Engineering a nanobody against a SirA family protein

The target was a SirA family protein from Alphaproteobacteria: MAPDEEQFLDATSLKCPLPVLKAKKTLKMMQEGKTLRVISTDPGSVRDFTHFCETTGNKLIEAVEGDGIFTFRICKGVGV

The starting binder was this nanobody: EVQLVESGGGLVQAGGSLRLSCVASGIAISTAKMAWYRQPPGNERDWVATIISRHTFYADSVKGRFTVSRDNAKNTLYLQMNSLEPEDTATYYCWDIDREIWGQGTLVTVSS

The site centred on target strand residues F8, L9, D10, R37, I39 and I69, bordered by an acidic loop (D4, E5, E6) and a loop carrying T12. At the start, binder W47, T50 and F57 gathered around target F8, while binder K33 formed a salt bridge with target D10. Numbering is sequential along each chain and follows no antibody scheme.

All structures and binding outcomes were computed predictions, not measurements. Each trial changed the best binder so far, called the template, and was compared with it.

1. T31N + K33R gave a large predicted loss. In CDR1, T31 had made no steady contact, whereas K33 had paired with target D10 and hydrogen-bonded to target T12. The variant could not be placed reliably, and the effects of the two changes could not be separated. The starting design remained the template.

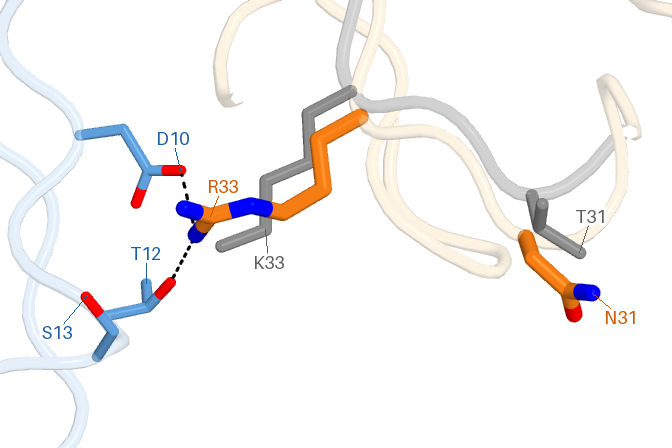
T31N + K33R near target D10, T12 and S13, with old side chains gray, new ones orange and target residues blue. Each close-up shows one of several predicted models, with close polar atoms joined by dashes; the text goes by what most predictions agree on, which may be fewer bonds.

2. A59Q + I97W produced a predicted gain and became the template. In CDR2, A59 had touched only target E6; glutamine lay against target E5 and E6, hydrogen-bonding to the former and to the backbone of the latter. In CDR3, tryptophan extended the contact at 97 from target D10 to F8 and L9, plausibly because its broad ring covered more of the strand. Elsewhere, binder E100 gained a salt bridge to target helix residue K22, while binder D46 lost one to target K34, and binder W47 and D60 lost backbone hydrogen bonds to target E6. This trial alone could not divide the credit.

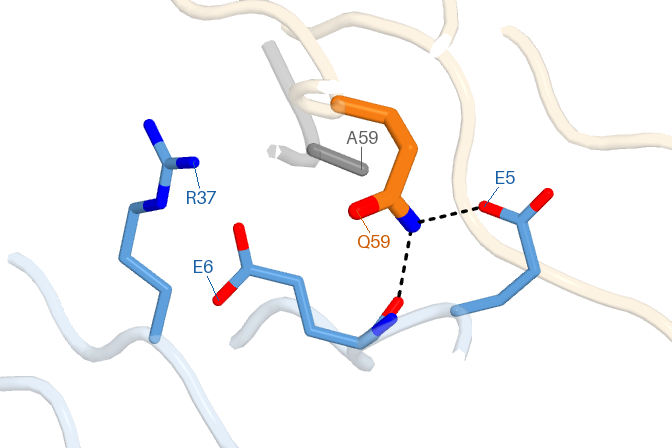
A59Q with target E5, E6 and R37.

3. K33R + W97I led to a large predicted loss and was dropped. It replaced both the lysine that engaged target D10 and T12 and the ring that spanned target F8 to D10. No dependable complex emerged to show which mattered more.

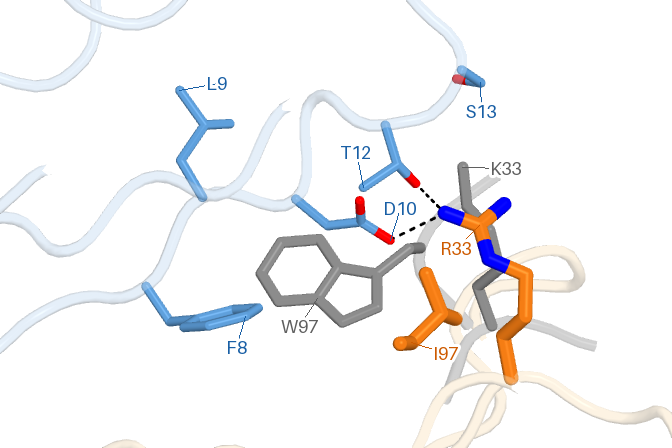
K33R + W97I with target F8, L9, D10, T12 and S13.

4. F57D caused a large predicted loss, so the template stood. This CDR2 phenylalanine had rested against target F8 and I39. The variant's placement was uncertain, but aspartate would be expected to cover less of this nonpolar patch and to pay a penalty for burying its charge.

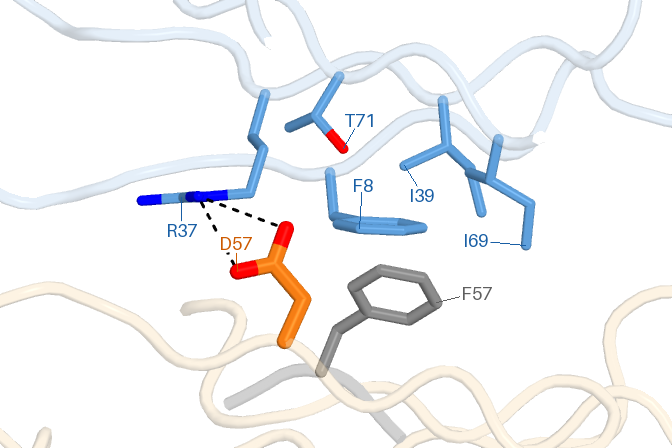
F57D with target F8, R37, I39, I69 and T71.

5. I52V + D98R brought a predicted gain, and both changes were carried forward. In CDR2, I52 had touched target D10, whereas the smaller valine met target I39, a more natural partner for a hydrocarbon. In CDR3, D98 had held a negative charge near target D10. Arginine made no steady contact, so any benefit there may have come from relieving repulsion. Neither change was tested alone.

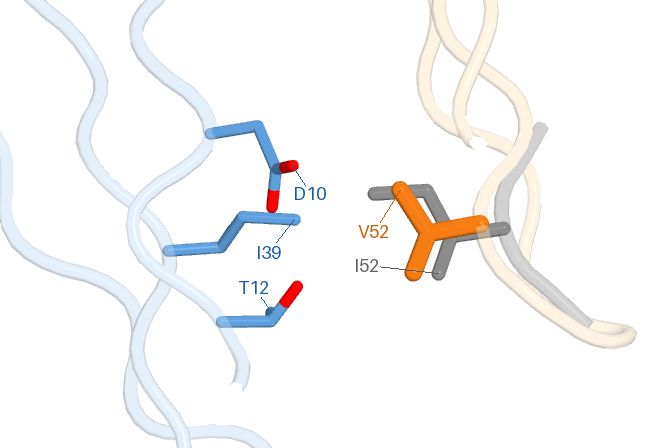
I52V with target D10, T12 and I39.

6. A32S + W97I was set aside after a large predicted loss. Neither residue at CDR1 position 32 engaged the target steadily. Isoleucine at 97 kept target D10 but no longer reached F8 or L9, and binder Q59 lost its hold on target E5 and E6. New contacts from binder W47 to target E6 and binder F57 to target I69 evidently did not compensate.

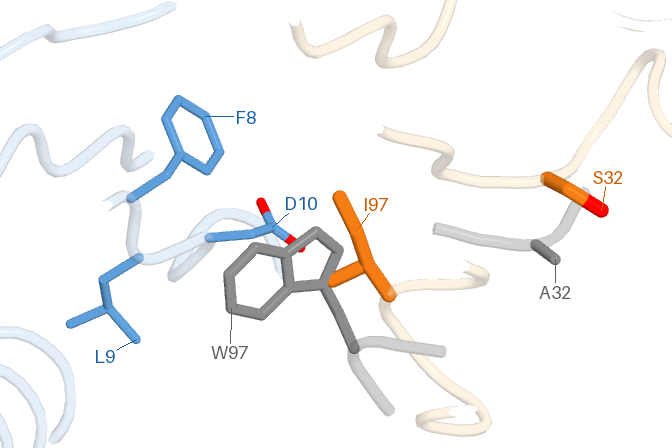
A32S + W97I with target F8, L9 and D10.

7. K33Y resulted in a large predicted loss and was discarded. Lysine had lain against target D10, paired with its charge and hydrogen-bonded to target T12, including its backbone. The tyrosine variant had no reliable binding arrangement; its rigid ring may have been too bulky for this polar spot.

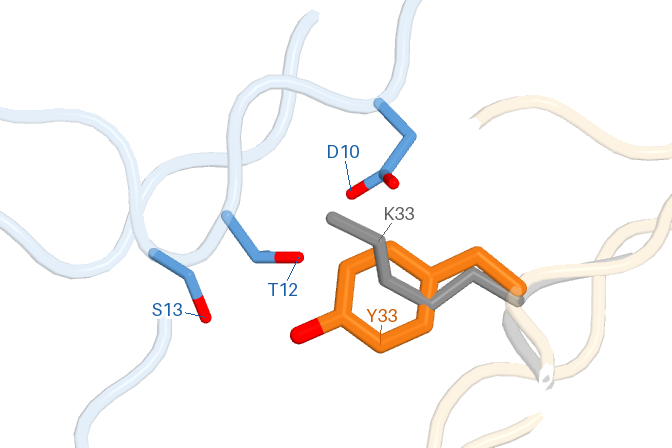
K33Y laid onto the template's pose, with target D10, T12 and S13.

8. W97I alone gave a large predicted loss. The contacts shifted as in trial 6: position 97 gave up target F8 and L9, and binder Q59 disengaged from the acidic loop. Removing tryptophan was thus sufficient for a loss without A32S, and the ring may have helped seat the wider interface. W97 stayed.

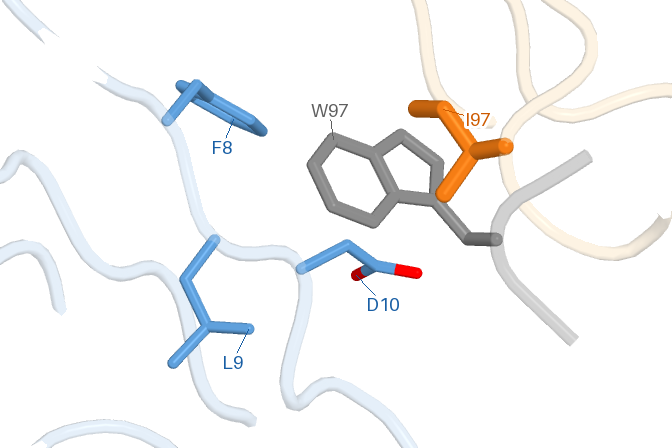
W97I with target F8, L9 and D10.

9. K33R + W97I, now made on the newer template, again produced a large predicted loss and was not kept. Arginine preserved the salt bridge to target D10 and a hydrogen bond to target T12, but lacked lysine's close fit against D10 and its bond to the T12 backbone. Isoleucine brought the same deficits as in trial 8, which left arginine's own effect unresolved.

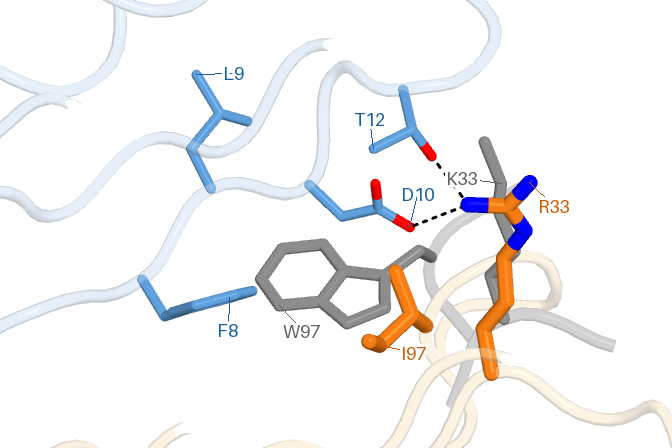
K33R + W97I with target F8, L9, D10 and T12.

10. With F57S came a large predicted loss, and phenylalanine was retained. No trustworthy complex was obtained, but serine probably left target F8 and I39 poorly covered. Because serine is neutral, the result suggested that charge was not the only difficulty with aspartate here.

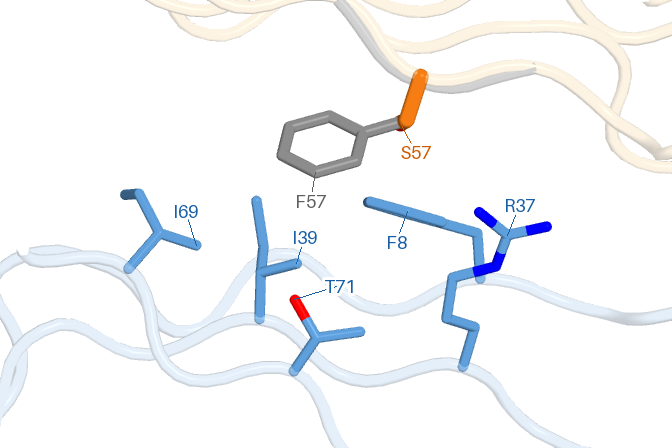
F57S laid onto the template's pose, with target F8, R37, I39, I69 and T71.

11. W97N incurred a large predicted loss, leaving the template unchanged. The binder's position on the target became uncertain. Polar asparagine and nonpolar isoleucine had now both fallen short, which pointed to tryptophan's size and flat shape as the useful properties along target F8, L9 and D10.

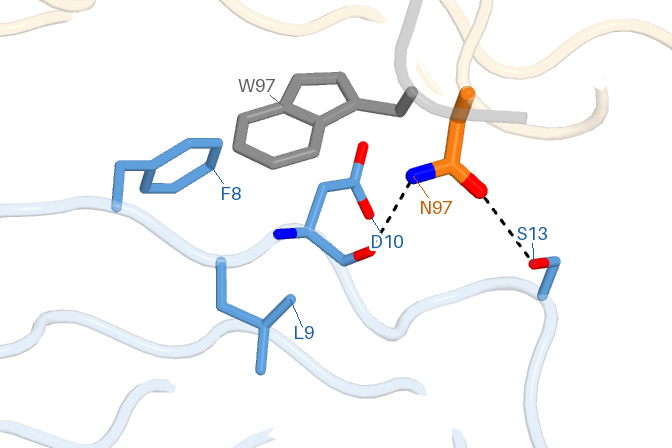
W97N with target F8, L9, D10 and S13.

12. T50L + Q59R showed a large predicted loss and was dropped. In CDR2, T50 had touched target F8, and Q59 had lain along target E5 and E6. Arginine might seem suited to that acidic loop, and leucine to an aromatic neighbour, but either longer side chain could have disturbed the fit. Without a reliable structure, the cause stayed open.

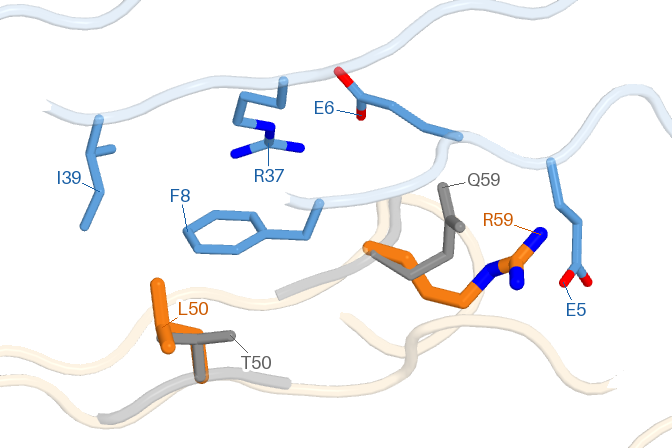
T50L + Q59R laid onto the template's pose, with target E5, E6, F8, R37 and I39.

13. For H55I, the outcome was a large predicted loss, so histidine remained. This CDR2 residue had leaned against target I69, ordinarily a reasonable partner for isoleucine. The variant could not be positioned with confidence, and the contacts did not explain the result.

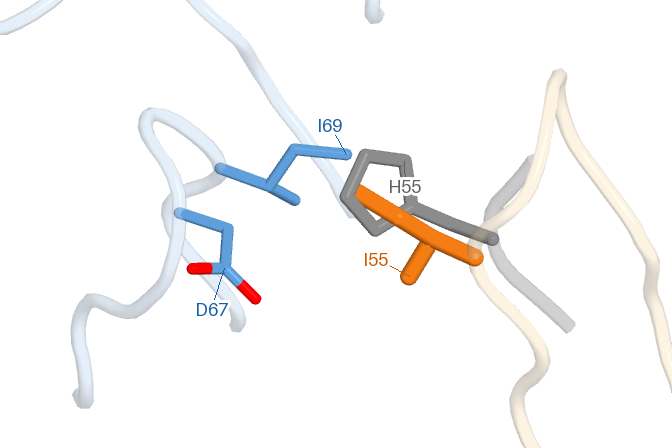
H55I with target D67 and I69.

14. K33D + F57L gave a large predicted loss and was not adopted. Aspartate would put a negative charge beside target D10, where lysine had supplied a positive one, and leucine removed the ring that met target F8 and I39. Either could have been harmful, and no well-defined complex distinguished them.

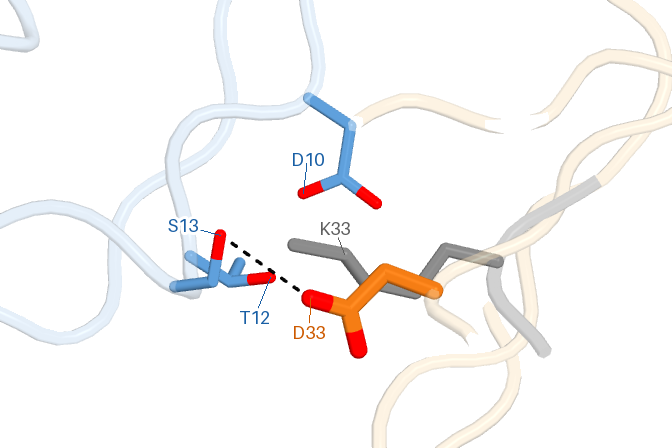
K33D with target D10, T12 and S13.

15. K33N yielded a predicted gain and became the template. Asparagine gave up the salt bridge but stayed against target D10 and hydrogen-bonded to both D10 and T12. Binder Q59 also exchanged its contact with target E5 for one with D4. A positive charge at 33 was therefore dispensable; a compact amide may have served the same polar partners with less flexibility to lose on binding.

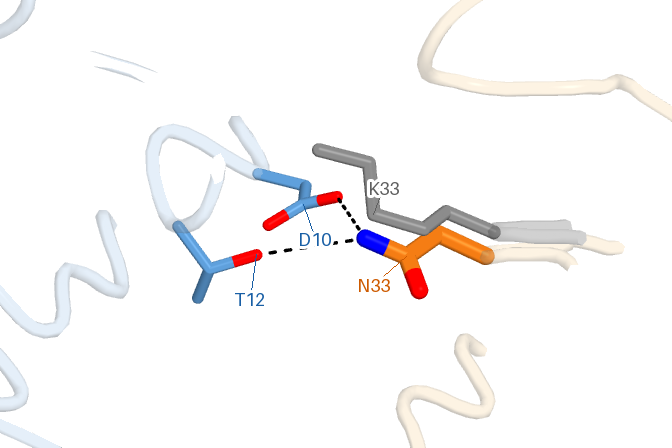
K33N with target D10 and T12.

16. F57L on its own caused a large predicted loss, and F57 was kept. Although leucine is hydrophobic, the variant found no reliable placement. Together with aspartate and serine, it suggested that target F8 and I39 were best covered by a broad aromatic ring.

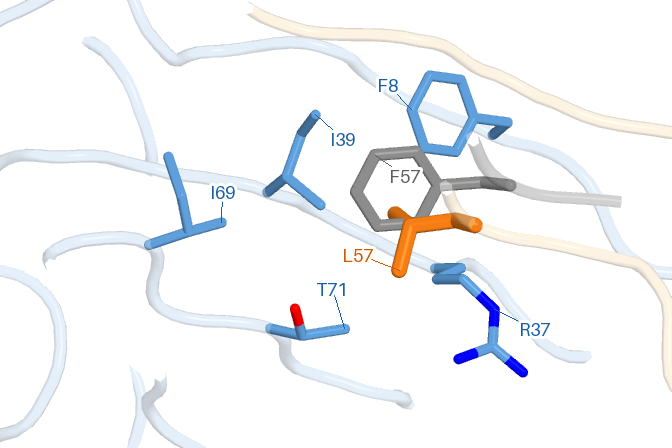
F57L with target F8, R37, I39, I69 and T71.

17. T50N led to a large predicted loss and was discarded. Asparagine kept the contact with target F8 and added a hydrogen bond to target D10, while binder F57 reached target I69. These contacts did not account for the loss. Perhaps burying an amide beside target F8 cost more than the new bond returned.

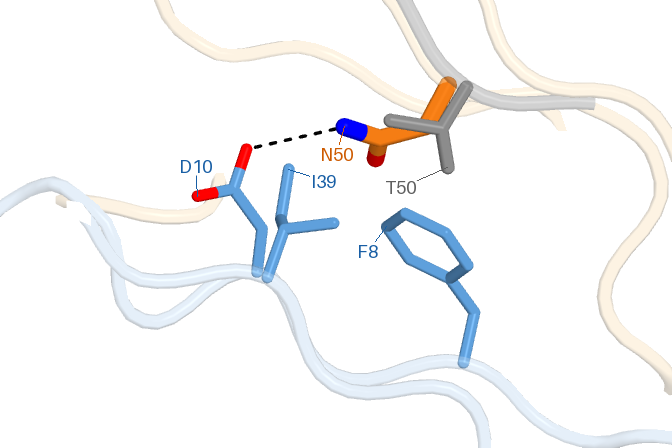
T50N with target F8, D10 and I39.

18. F57L + E100I produced a large predicted loss, and the template stood. The changes removed the ring against target F8 and I39 and the CDR3 salt bridge to target K22, leaving the binding geometry uncertain. Since F57L alone had been damaging, the value of E100 could not be inferred.

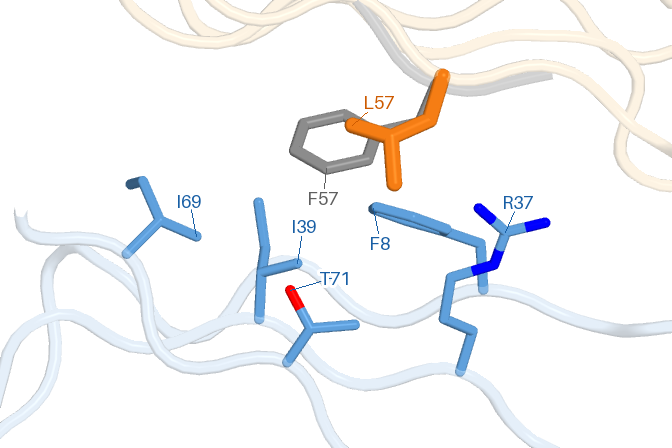
F57L laid onto the template's pose, with target F8, R37, I39, I69 and T71.

The best design came from trial 15. It carried K33N + I52V + A59Q + I97W + D98R and showed a large predicted gain over the start, with a confidently modelled interface.

Its sequence was: EVQLVESGGGLVQAGGSLRLSCVASGIAISTANMAWYRQPPGNERDWVATIVSRHTFYQDSVKGRFTVSRDNAKNTLYLQMNSLEPEDTATYYCWDWRREIWGQGTLVTVSS

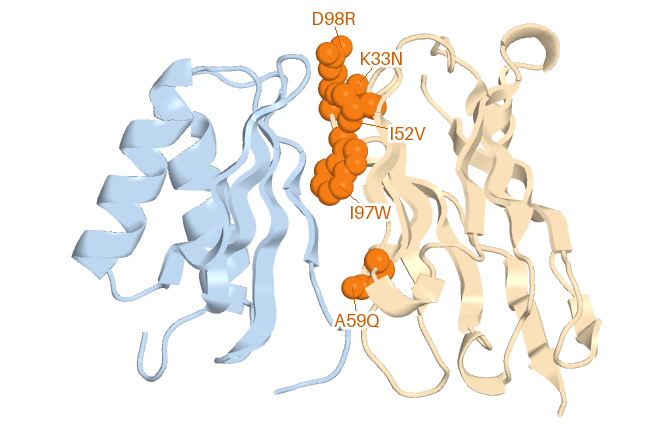
The whole final complex, with the target pale blue, the binder pale orange and side chains that differ from the start as orange spheres.

The predictions favored a binder that covered the target strands with aromatic rings: W97 along target F8, L9 and D10, and F57 against target F8 and I39. Every replacement tried at either position, even a hydrophobic one, brought a large predicted loss. Beside target D10 and T12, binder position 33 did best with asparagine, a compact, neutral hydrogen-bonding residue. Binder T50 was preferred to asparagine beside target F8, and H55 to isoleucine beside target I69.

Binder V52 near target I39, Q59 along the acidic loop and R98 in place of an acid near target D10 also belonged to the favored design, although each arrived with another change. Binder W47, Y58 and E100 supplied further contacts whose individual worth was untested. The predictions argued against shrinking the rings at 57 and 97, placing a bulky ring at 33, or assuming that an extra hydrogen bond must improve the interface.